# Shaping an antibody Fv against a Moraxellaceae antitermination protein

The target is an antitermination protein from Moraxellaceae, possibly a single domain of it: MGTDKRLHVLQVVNWKRFSAADWVIQYGVWLNTPTYGQAGAGGGDSSPLAVMIDKADTKKVRQATPIRPDLQINDIEARAVSKVLQEMLARIDLDESRCAWYLILRYEHEWTDKALSIMEQCTIPAARKKQKKALEYFKKRTGCL

The starting Fv, with VH and VL each numbered sequentially: VH: QVQLQQSGADLVRPGASVKLSCTASGFRHKRQTMHWVKQRPEQGLEWIGRIEIVFGEIKYAPKFQDKATLTADTSSNTAYLQLSSLTSEDTAVYYCGRFGIDDSWGQGTTLTVSS VL: DIVMTQSQKLMSTSVGDRVSITCKASQIITNLFAWYQQKPGQSPKPLIYLISFRHTGVPDRFTGSGSGTDFTLTINNVQSDDLADYFCLQENPLPYTFGAGTKLELK

Here is the predicted structure of the unmutated complex.
Amino acid sequence: MGTDKRLHVLQVVNWKRFSAADWVIQYGVWLNTPTYGQAGAGGGDSSPLAVMIDKADTKKVRQATPIRPDLQINDIEARAVSKVLQEMLARIDLDESRCAWYLILRYEHEWTDKALSIMEQCTIPAARKKQKKALEYFKKRTGCL
Amino acid sequence: QVQLQQSGADLVRPGASVKLSCTASGFRHKRQTMHWVKQRPEQGLEWIGRIEIVFGEIKYAPKFQDKATLTADTSSNTAYLQLSSLTSEDTAVYYCGRFGIDDSWGQGTTLTVSS
Amino acid sequence: DIVMTQSQKLMSTSVGDRVSITCKASQIITNLFAWYQQKPGQSPKPLIYLISFRHTGVPDRFTGSGSGTDFTLTINNVQSDDLADYFCLQENPLPYTFGAGTKLELK
């Protein structure tokens, strides 16, 4: 059995290129950039949560049509972000594992702050605080800005 | 949205190995995780493991650590489940699937291990 | 490994009834919890993810609830099309583990 080379991926990334928020935003952009020859991802798709939000609000909740920044990370950097999120998710510490899930929903699946607040049965500002906490866990693991 | 097409039914002898395939189409994003599940009528559903197709990261259930080998071919968007040292306990329907928000299951592959 | 227990293996019901299918985890788990429906000869069909969110196309008579160790799938106004096996799944911690299932049949 050779050495697990995934640790080397984390070691070669310059985490000081971005803040935690920018790293997870860039990862979301990388994920949702179409693969060559593939139909693009349907950002803000008709997920069951999005349908539920629309029914609960007399003024339709805006489907996320994300305004994505330009992709600035490569495959190595994307793999490293994915590995950090998976390590956070795998923690027995339910607080960190739940925080990883917030980042996945927010940035991989492009959920709005409103959708997250409905899921948590909390206010939108409270949902933003939970996301900020999740970014602090990410920062602790990576040493990013 | 995501469609999963599995390889056809297979009949094999004890002690052999088999490689089952699952081809995905219609994905939403680059990262694709494929799960494998074993189903037997009296033992229900058992998670075998998962592979992230693009990065090749693999996790196994401890029960299947020495039985199953997961691989993938990113150019064809195909995941593979190899089962070794087959016994009658390996007779089952095997599903590939995606879990979570983009949940989708293949049609299943029936494997029969018989002397 | 987390054991997911569905204590009722078989439930008999009538069209129009309200039924509740329970699933109990052997320890506290996260909200990565799902329900599936399966009919003979078919693949599992996803119903509920994240405890309480319906997948696209699932009728709103299916509701999921619960937290910690105790989870419930409720079917209001049961239809004949709802007669199937129902499984729970927990997705964190690894390994993923399924409940043994509850068969819903007509009286």

Every binding verdict here comes from scoring a predicted interface, so structures and outcomes alike are computed rather than measured.

## VH CDR-H2 and its neighbours

Trial 1. What happens with VH p.Arg28Lys + p.Arg50Tyr + p.Glu57Arg and VL p.Ile28Pro?

Result: Predicted affinity is lower, so the starting Fv remains the working design. The original residues make marginal contact at most, and the variant cannot be placed reliably, so contacts do not explain the loss.

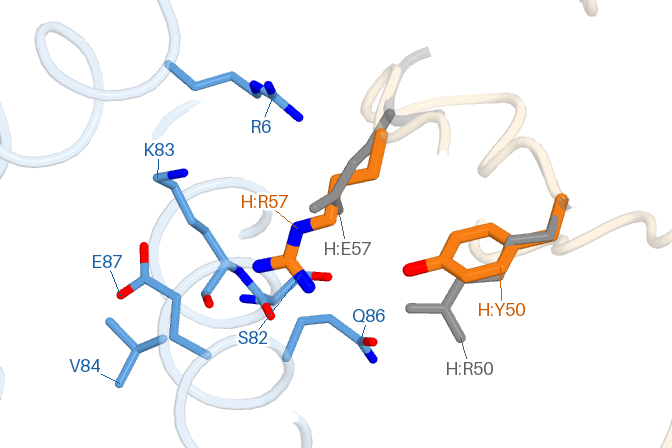
VH p.Glu57Arg + p.Arg50Tyr on the earlier pose near target Lys83 and Gln86, with old side chains gray, new ones orange and target residues blue. Each close-up shows one of several predicted models, with close polar atoms joined by dashes; the discussion ignores those that don't recur across predictions.

Trial 2. How does VH p.Lys30Val + p.Val54Tyr + p.Phe55Glu + p.Glu57Lys fare?

Result: It is inferior by the score and is dropped. In the working design, VH Lys30 rests against target Trp30 and Thr33, and VH Phe55 against target Trp30 and Arg79. Losing that packing may hurt, though the variant yields no dependable pose.

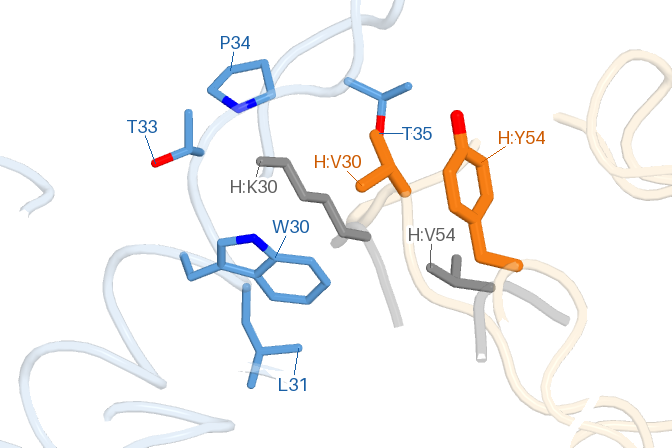
VH p.Lys30Val + p.Val54Tyr on the earlier pose, beside target Trp30 and Thr33.

Trial 3. What about VH p.Phe27Tyr + p.Phe55Leu with VL p.Tyr49Arg + p.His55Tyr?

Result: Predicted affinity is about the same, and the working design stays. In a shifted pose, VH Leu55 keeps target Arg79 but loses Trp30. VH Tyr27 only grazes target Gln38, and VL position 49 lets go of target Trp111. These aromatic contacts appear dispensable in this combination.

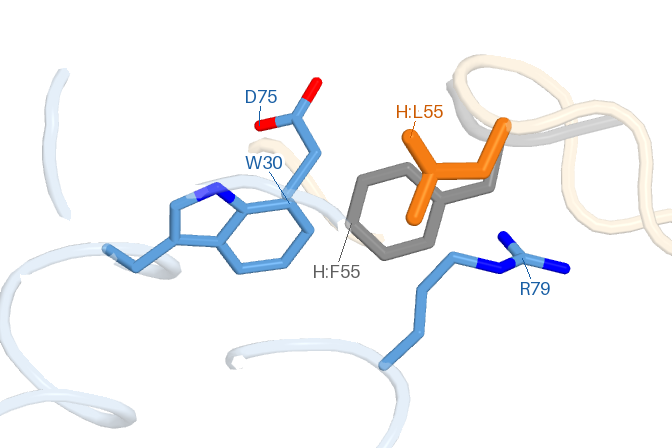
VH p.Phe55Leu near target Trp30 and Arg79, with the old binder overlaid on the new pose.

## VL CDR-L1 and the surrounding loops

Trial 4. What does VL p.Thr30Asn do alone?

Result: It is predicted to improve binding and joins the working design. Threonine only brushes target Leu94 and Ser97, whereas asparagine, as the pose shifts, hydrogen-bonds to the backbone of target Leu89 and Arg91. Its amide probably reaches groups that the shorter threonine cannot.

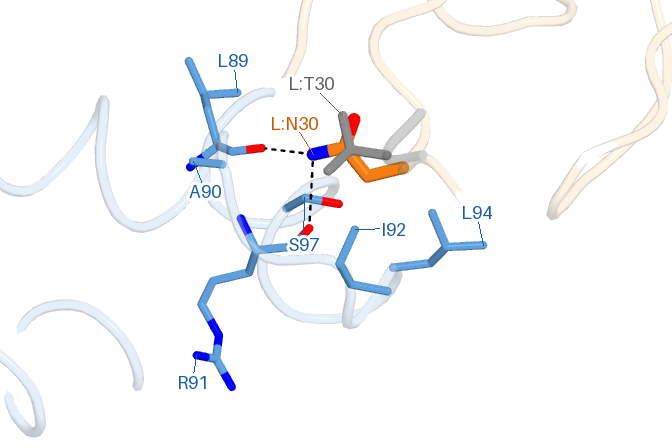
VL p.Thr30Asn near target Leu89 and Arg91, with the old binder overlaid on the new pose.

Trial 5. Where does VH p.Phe55Glu + p.Asp102Asn with VL p.Thr56His + p.Asn92Phe lead?

Result: Predicted affinity is far lower, and the set is discarded. No trustworthy pose emerges. Phenylalanine cannot reproduce a side-chain hydrogen bond from VL Asn92 to the target Ala90 backbone, and VH Glu55 has no ring to lay against target Trp30. Either loss could contribute.

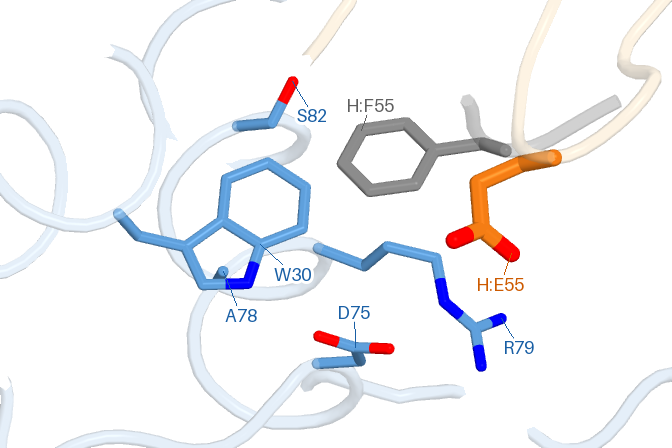
VH p.Phe55Glu beside target Trp30, Ala78 and Arg79.

Trial 6. What follows from VH p.Gln32Arg + p.Val54Asn with VL p.Asn31Leu + p.Leu32Asn?

Result: The variant is superior by the score and becomes the working design. VL Leu31 packs against target Arg98, Trp101 and Met119, where asparagine made only glancing contacts. VL position 32 trades packing against target Leu89 for packing and a hydrogen bond with Trp101, whose indole offers both a nonpolar face and an NH donor.

The new VH residues hardly touch the target, and the shifted pose costs VL Asn30 its bond to target Leu89. The VL pair looks the likelier cause, but it is not tested separately.

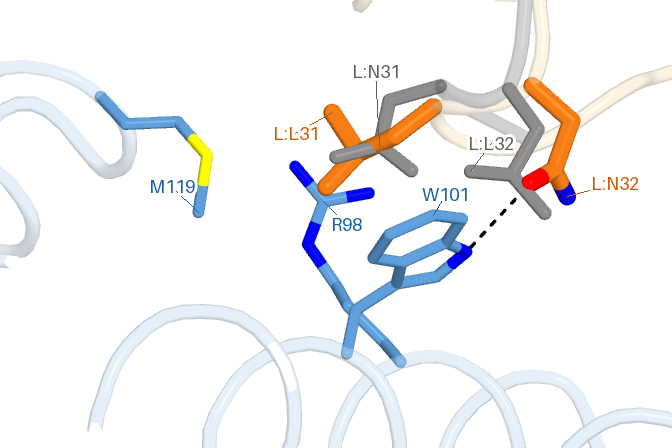
VL p.Asn31Leu + p.Leu32Asn near target Arg98, Trp101 and Met119, with the old binder overlaid on the new pose.

Trial 7. How does the design respond to VH p.Arg50Gln + p.Glu57Tyr with VL p.Phe53Leu + p.Asn92Trp?

Result: These mutations are predicted to impair binding severely and are not kept. By now VH Glu57 forms salt bridges with target Arg79 and Lys83, which neutral tyrosine cannot replace. Bulky tryptophan may also disrupt the bond from VL Asn92 to the target Leu89 backbone. Without a reliable pose, both explanations are inferences.

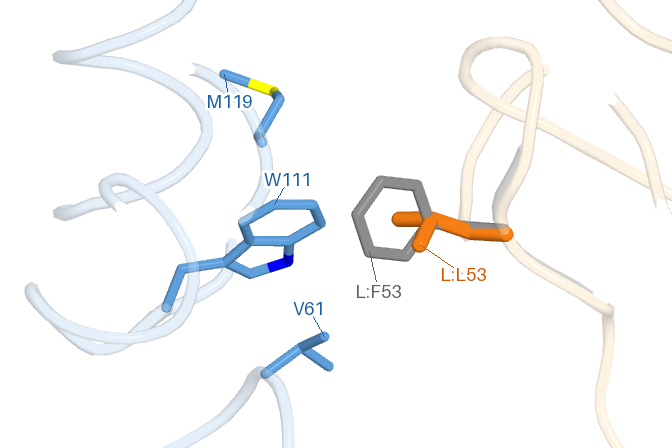
VL p.Phe53Leu on the earlier pose, beside target Val61, Trp111 and Met119.

## VH CDR-H1 and target Trp30 to Thr35

Trial 8. What comes of VH p.Lys30Arg + p.Arg31Leu + p.Ile101Val with VL p.Phe53Val?

Result: It is level by the score, so the working design stands. VH Arg30 adds hydrogen bonds to the backbone of target Trp30 and Thr33, and VH Val101 retains target His109. However, VH Leu31 forfeits the salt bridge to target Glu108, and VL Val53 loses most of phenylalanine's packing. Gains and losses may cancel.

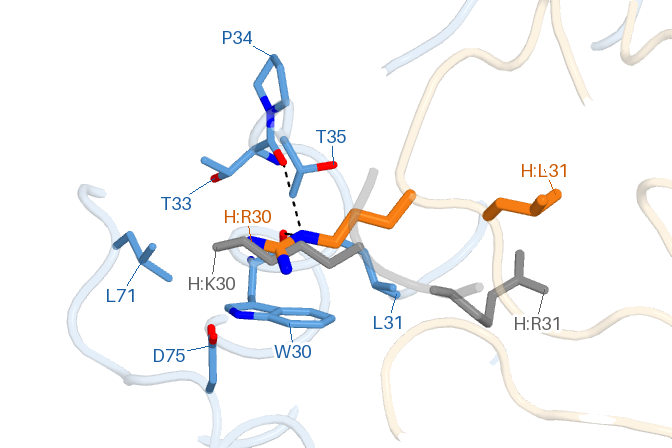
VH p.Lys30Arg + p.Arg31Leu near target Trp30, Leu31 and Thr33.

Trial 9. What is the effect of VH p.Arg28Tyr + p.Lys30Trp + p.Arg32Tyr?

Result: Predicted affinity is much lower, and nothing carries forward. Rings replace flexible, positive side chains, including VH Arg28, which pairs with target Asp45, and VH Lys30, which lies along target Trp30, Thr33 and Thr35. Lost charge or added bulk could be responsible, but the variant's placement is uncertain.

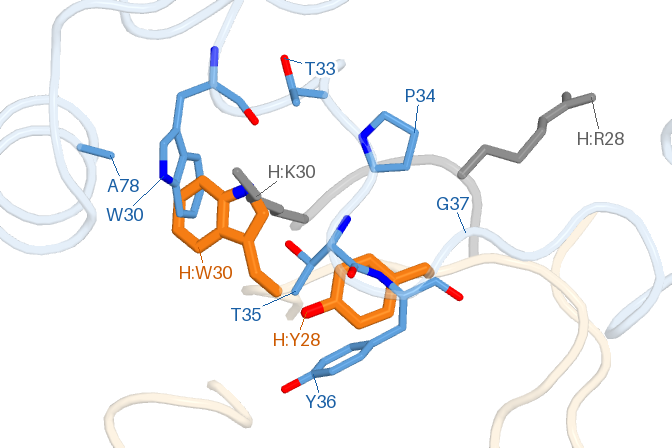
VH p.Lys30Trp + p.Arg28Tyr on the earlier pose, near target Trp30 and Thr35.

Trial 10. And VH p.Arg32Met + p.Glu57Tyr with VL p.Ile28Phe?

Result: This set is far inferior by the score and is dropped. VL position 28 still contacts target Leu94, but VH position 57 loses its salt bridges and VH position 32 its faint contact with target Thr35. The pose moves, and the main-chain bond between VH Lys30 and target Leu31 breaks. Those polar losses plausibly explain the decline.

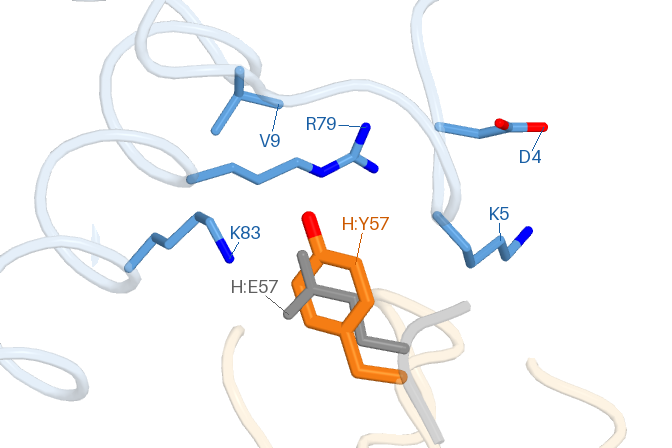
VH p.Glu57Tyr with target Val9, Arg79 and Lys83.

Trial 11. How does VH p.Lys30Asn + p.Arg31Lys + p.Arg32Thr with VL p.Leu31Tyr compare?

Result: It is predicted to impair binding greatly, leaving the working design unchanged. VH Asn30 gains hydrogen bonds to the target backbone, and VL Tyr31 bonds to target Glu120. Yet VH Lys31 does not preserve the salt bridge to target Glu108, and VH Thr32 makes no stable contact. Extra hydrogen bonds evidently do not guarantee a gain.

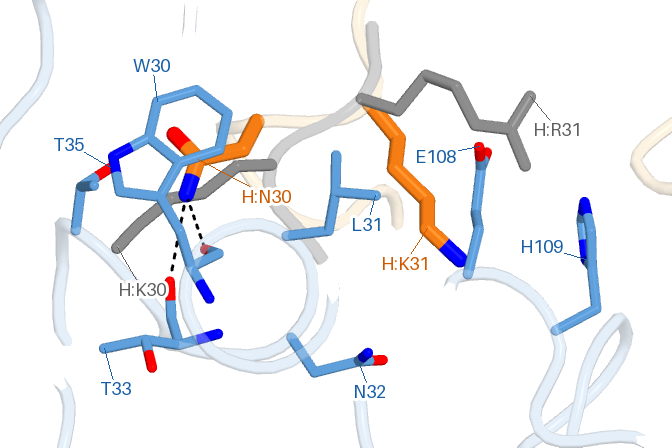
VH p.Lys30Asn + p.Arg31Lys near target Trp30, Leu31 and Glu108.

Trial 12. What does VH p.His29Gly + p.Arg31Leu + p.Ile101Val bring?

Result: Predicted affinity is higher, and all three mutations enter the working design. Their own contacts do not explain this: VH Gly29 gives up packing against target Leu31, VH Leu31 loses target Glu108, and VH Val101 simply keeps target His109.

As the pose shifts, VH Lys30 hydrogen-bonds to the target Trp30 backbone and VH Arg28 to target Asn32, although that arginine also approaches the like charge of target Arg68. Since the other two mutations appear in the level trial 8, glycine may be letting the loop resettle, but it is not isolated.

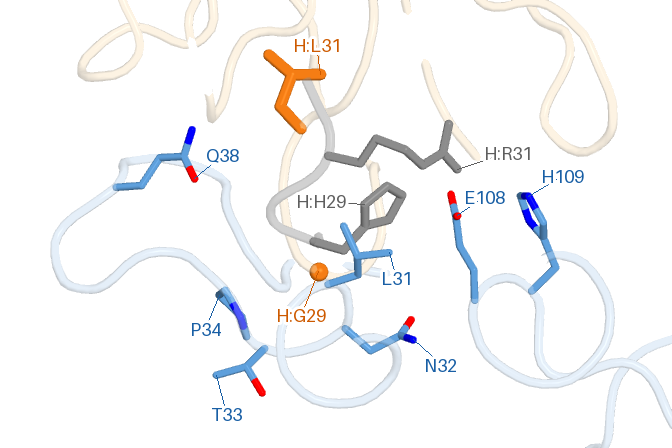
VH p.His29Gly + p.Arg31Leu near target Leu31, Gln38 and Glu108.

Trial 13. What happens with VH p.Arg32Tyr by itself?

Result: It is far inferior by the score and is rejected. In the working design, VH Arg32 now holds the salt bridge to target Glu108, packs against target Leu31, and hydrogen-bonds to that residue's backbone and to target Asn32. Tyrosine gives no credible pose, probably because it lacks arginine's charge and flexible reach. This handover of target Glu108 may also explain why VH Arg31 could go.

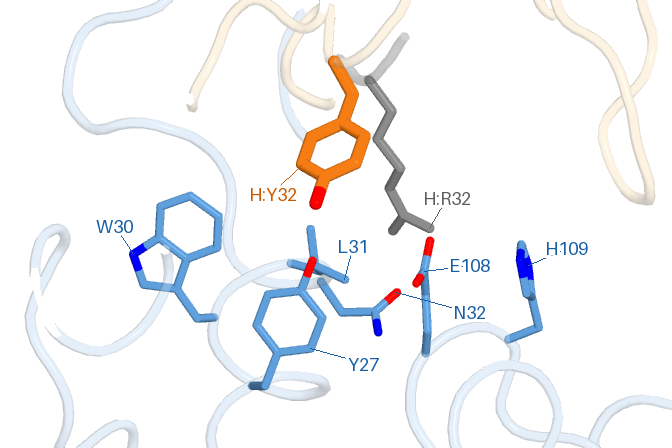
VH p.Arg32Tyr on the earlier pose, near target Leu31, Asn32 and Glu108.

## VH CDR-H3, VL CDR-L2 and the rim

Trial 14. What about VH p.Thr33Phe + p.Gly100Ser + p.Asp102Thr with VL p.Phe53Val?

Result: The combination is predicted to improve binding and becomes the working design. The new VH residues only skim the target, while VL Val53 keeps target Trp111 and Met119 but loses Val61.

In the adjusted pose, VH Arg32 gains a hydrogen bond to target Ser82 and VL Leu50 packs against target Met119. Other contacts vanish, including the bonds from VH Arg28 to target Asn32 and from VH Asn77 to target Gln38. The benefit may be indirect, and no single mutation can claim it.

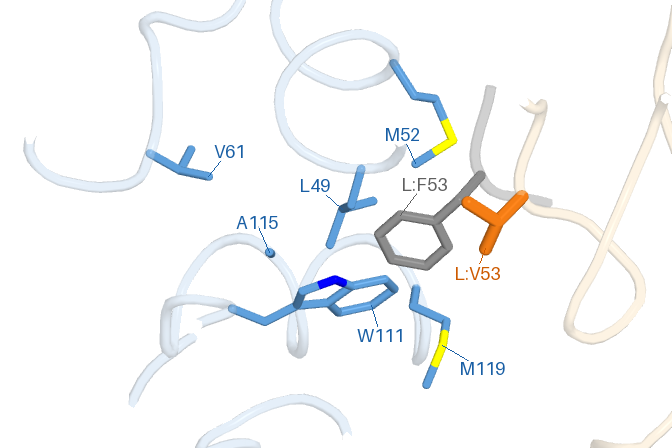
VL p.Phe53Val beside target Val61, Trp111 and Met119.

Trial 15. How does VH p.Arg28Gln + p.Arg50His + p.Val101Phe with VL p.Tyr49Leu fare?

Result: Predicted affinity is far lower, so the working design stays. VH Phe101 adds packing against target Trp101, but VL position 49 loses target Pro48 and Trp111, and VL Leu50 loses target Met119. That nonpolar patch may matter more here than in trial 3, where replacing VL Tyr49 was tolerated.

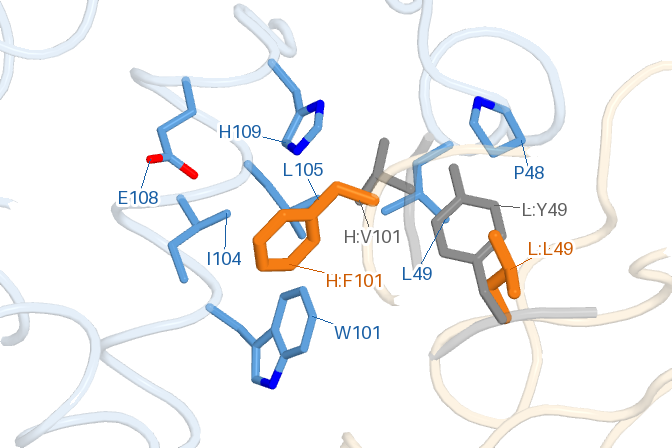
VH p.Val101Phe and VL p.Tyr49Leu near target Pro48, Trp101 and His109.

Trial 16. What does VH p.Arg28His do alone?

Result: Predicted affinity is essentially unchanged, and arginine stays. Histidine removes the close like-charge pairing with target Arg68 and rests against target Ser47, while VH Asn77 regains its bond to target Gln38. The apparent repulsion seems to cost little.

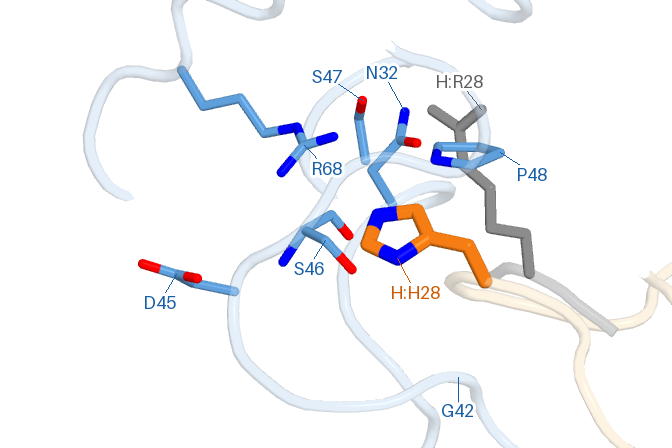
VH p.Arg28His near target Asp45, Ser47 and Arg68.

## The whole interface

The best design comes from trial 14 and is far superior to the start by the score. It carries VH p.His29Gly + p.Arg31Leu + p.Gln32Arg + p.Thr33Phe + p.Val54Asn + p.Gly100Ser + p.Ile101Val + p.Asp102Thr and VL p.Thr30Asn + p.Asn31Leu + p.Leu32Asn + p.Phe53Val.

Its interface is confidently predicted, and its sequence is: VH: QVQLQQSGADLVRPGASVKLSCTASGFRGKLRFMHWVKQRPEQGLEWIGRIEINFGEIKYAPKFQDKATLTADTSSNTAYLQLSSLTSEDTAVYYCGRFSVTDSWGQGTTLTVSS VL: DIVMTQSQKLMSTSVGDRVSITCKASQIINLNFAWYQQKPGQSPKPLIYLISVRHTGVPDRFTGSGSGTDFTLTINNVQSDDLADYFCLQENPLPYTFGAGTKLELK

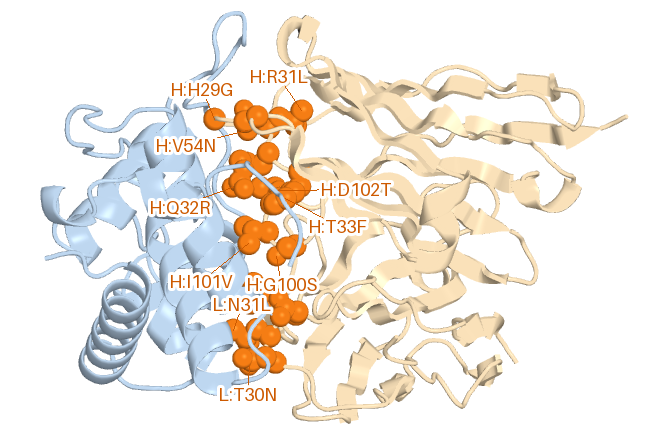
The final complex, with the target pale blue, the binder pale orange and side chains that differ from the start as orange spheres.

What does this target want from a binder? In VH, the predictions favor arginine at 32, pairing with target Glu108 and hydrogen-bonding to target Tyr27 and Ser82. They also favor a long, positive side chain at 30 along target Trp30 and Leu31, a nonpolar residue at 55 and an acid at 57 beside target Arg79, and a modest aliphatic residue at 101 against target His109.

In VL, they favor asparagine at 30, which ends up bonding to target Ser97 and Arg98, and at 92, against the target Leu89 backbone. VL Leu31 and Asn32 suit target Trp101, while VL Tyr49, Leu50 and Val53 cover the nonpolar surface around target Trp111 and Met119.

Single mutations support VH Arg32 and VL Asn30; the other preferences rest on contacts and grouped changes. The predictions argue most clearly against tyrosine in place of VH Arg32, and more tentatively against losing the acid at VH 57, adding one at VH 55, or putting large rings at VH 30, VH 101 or VL 92.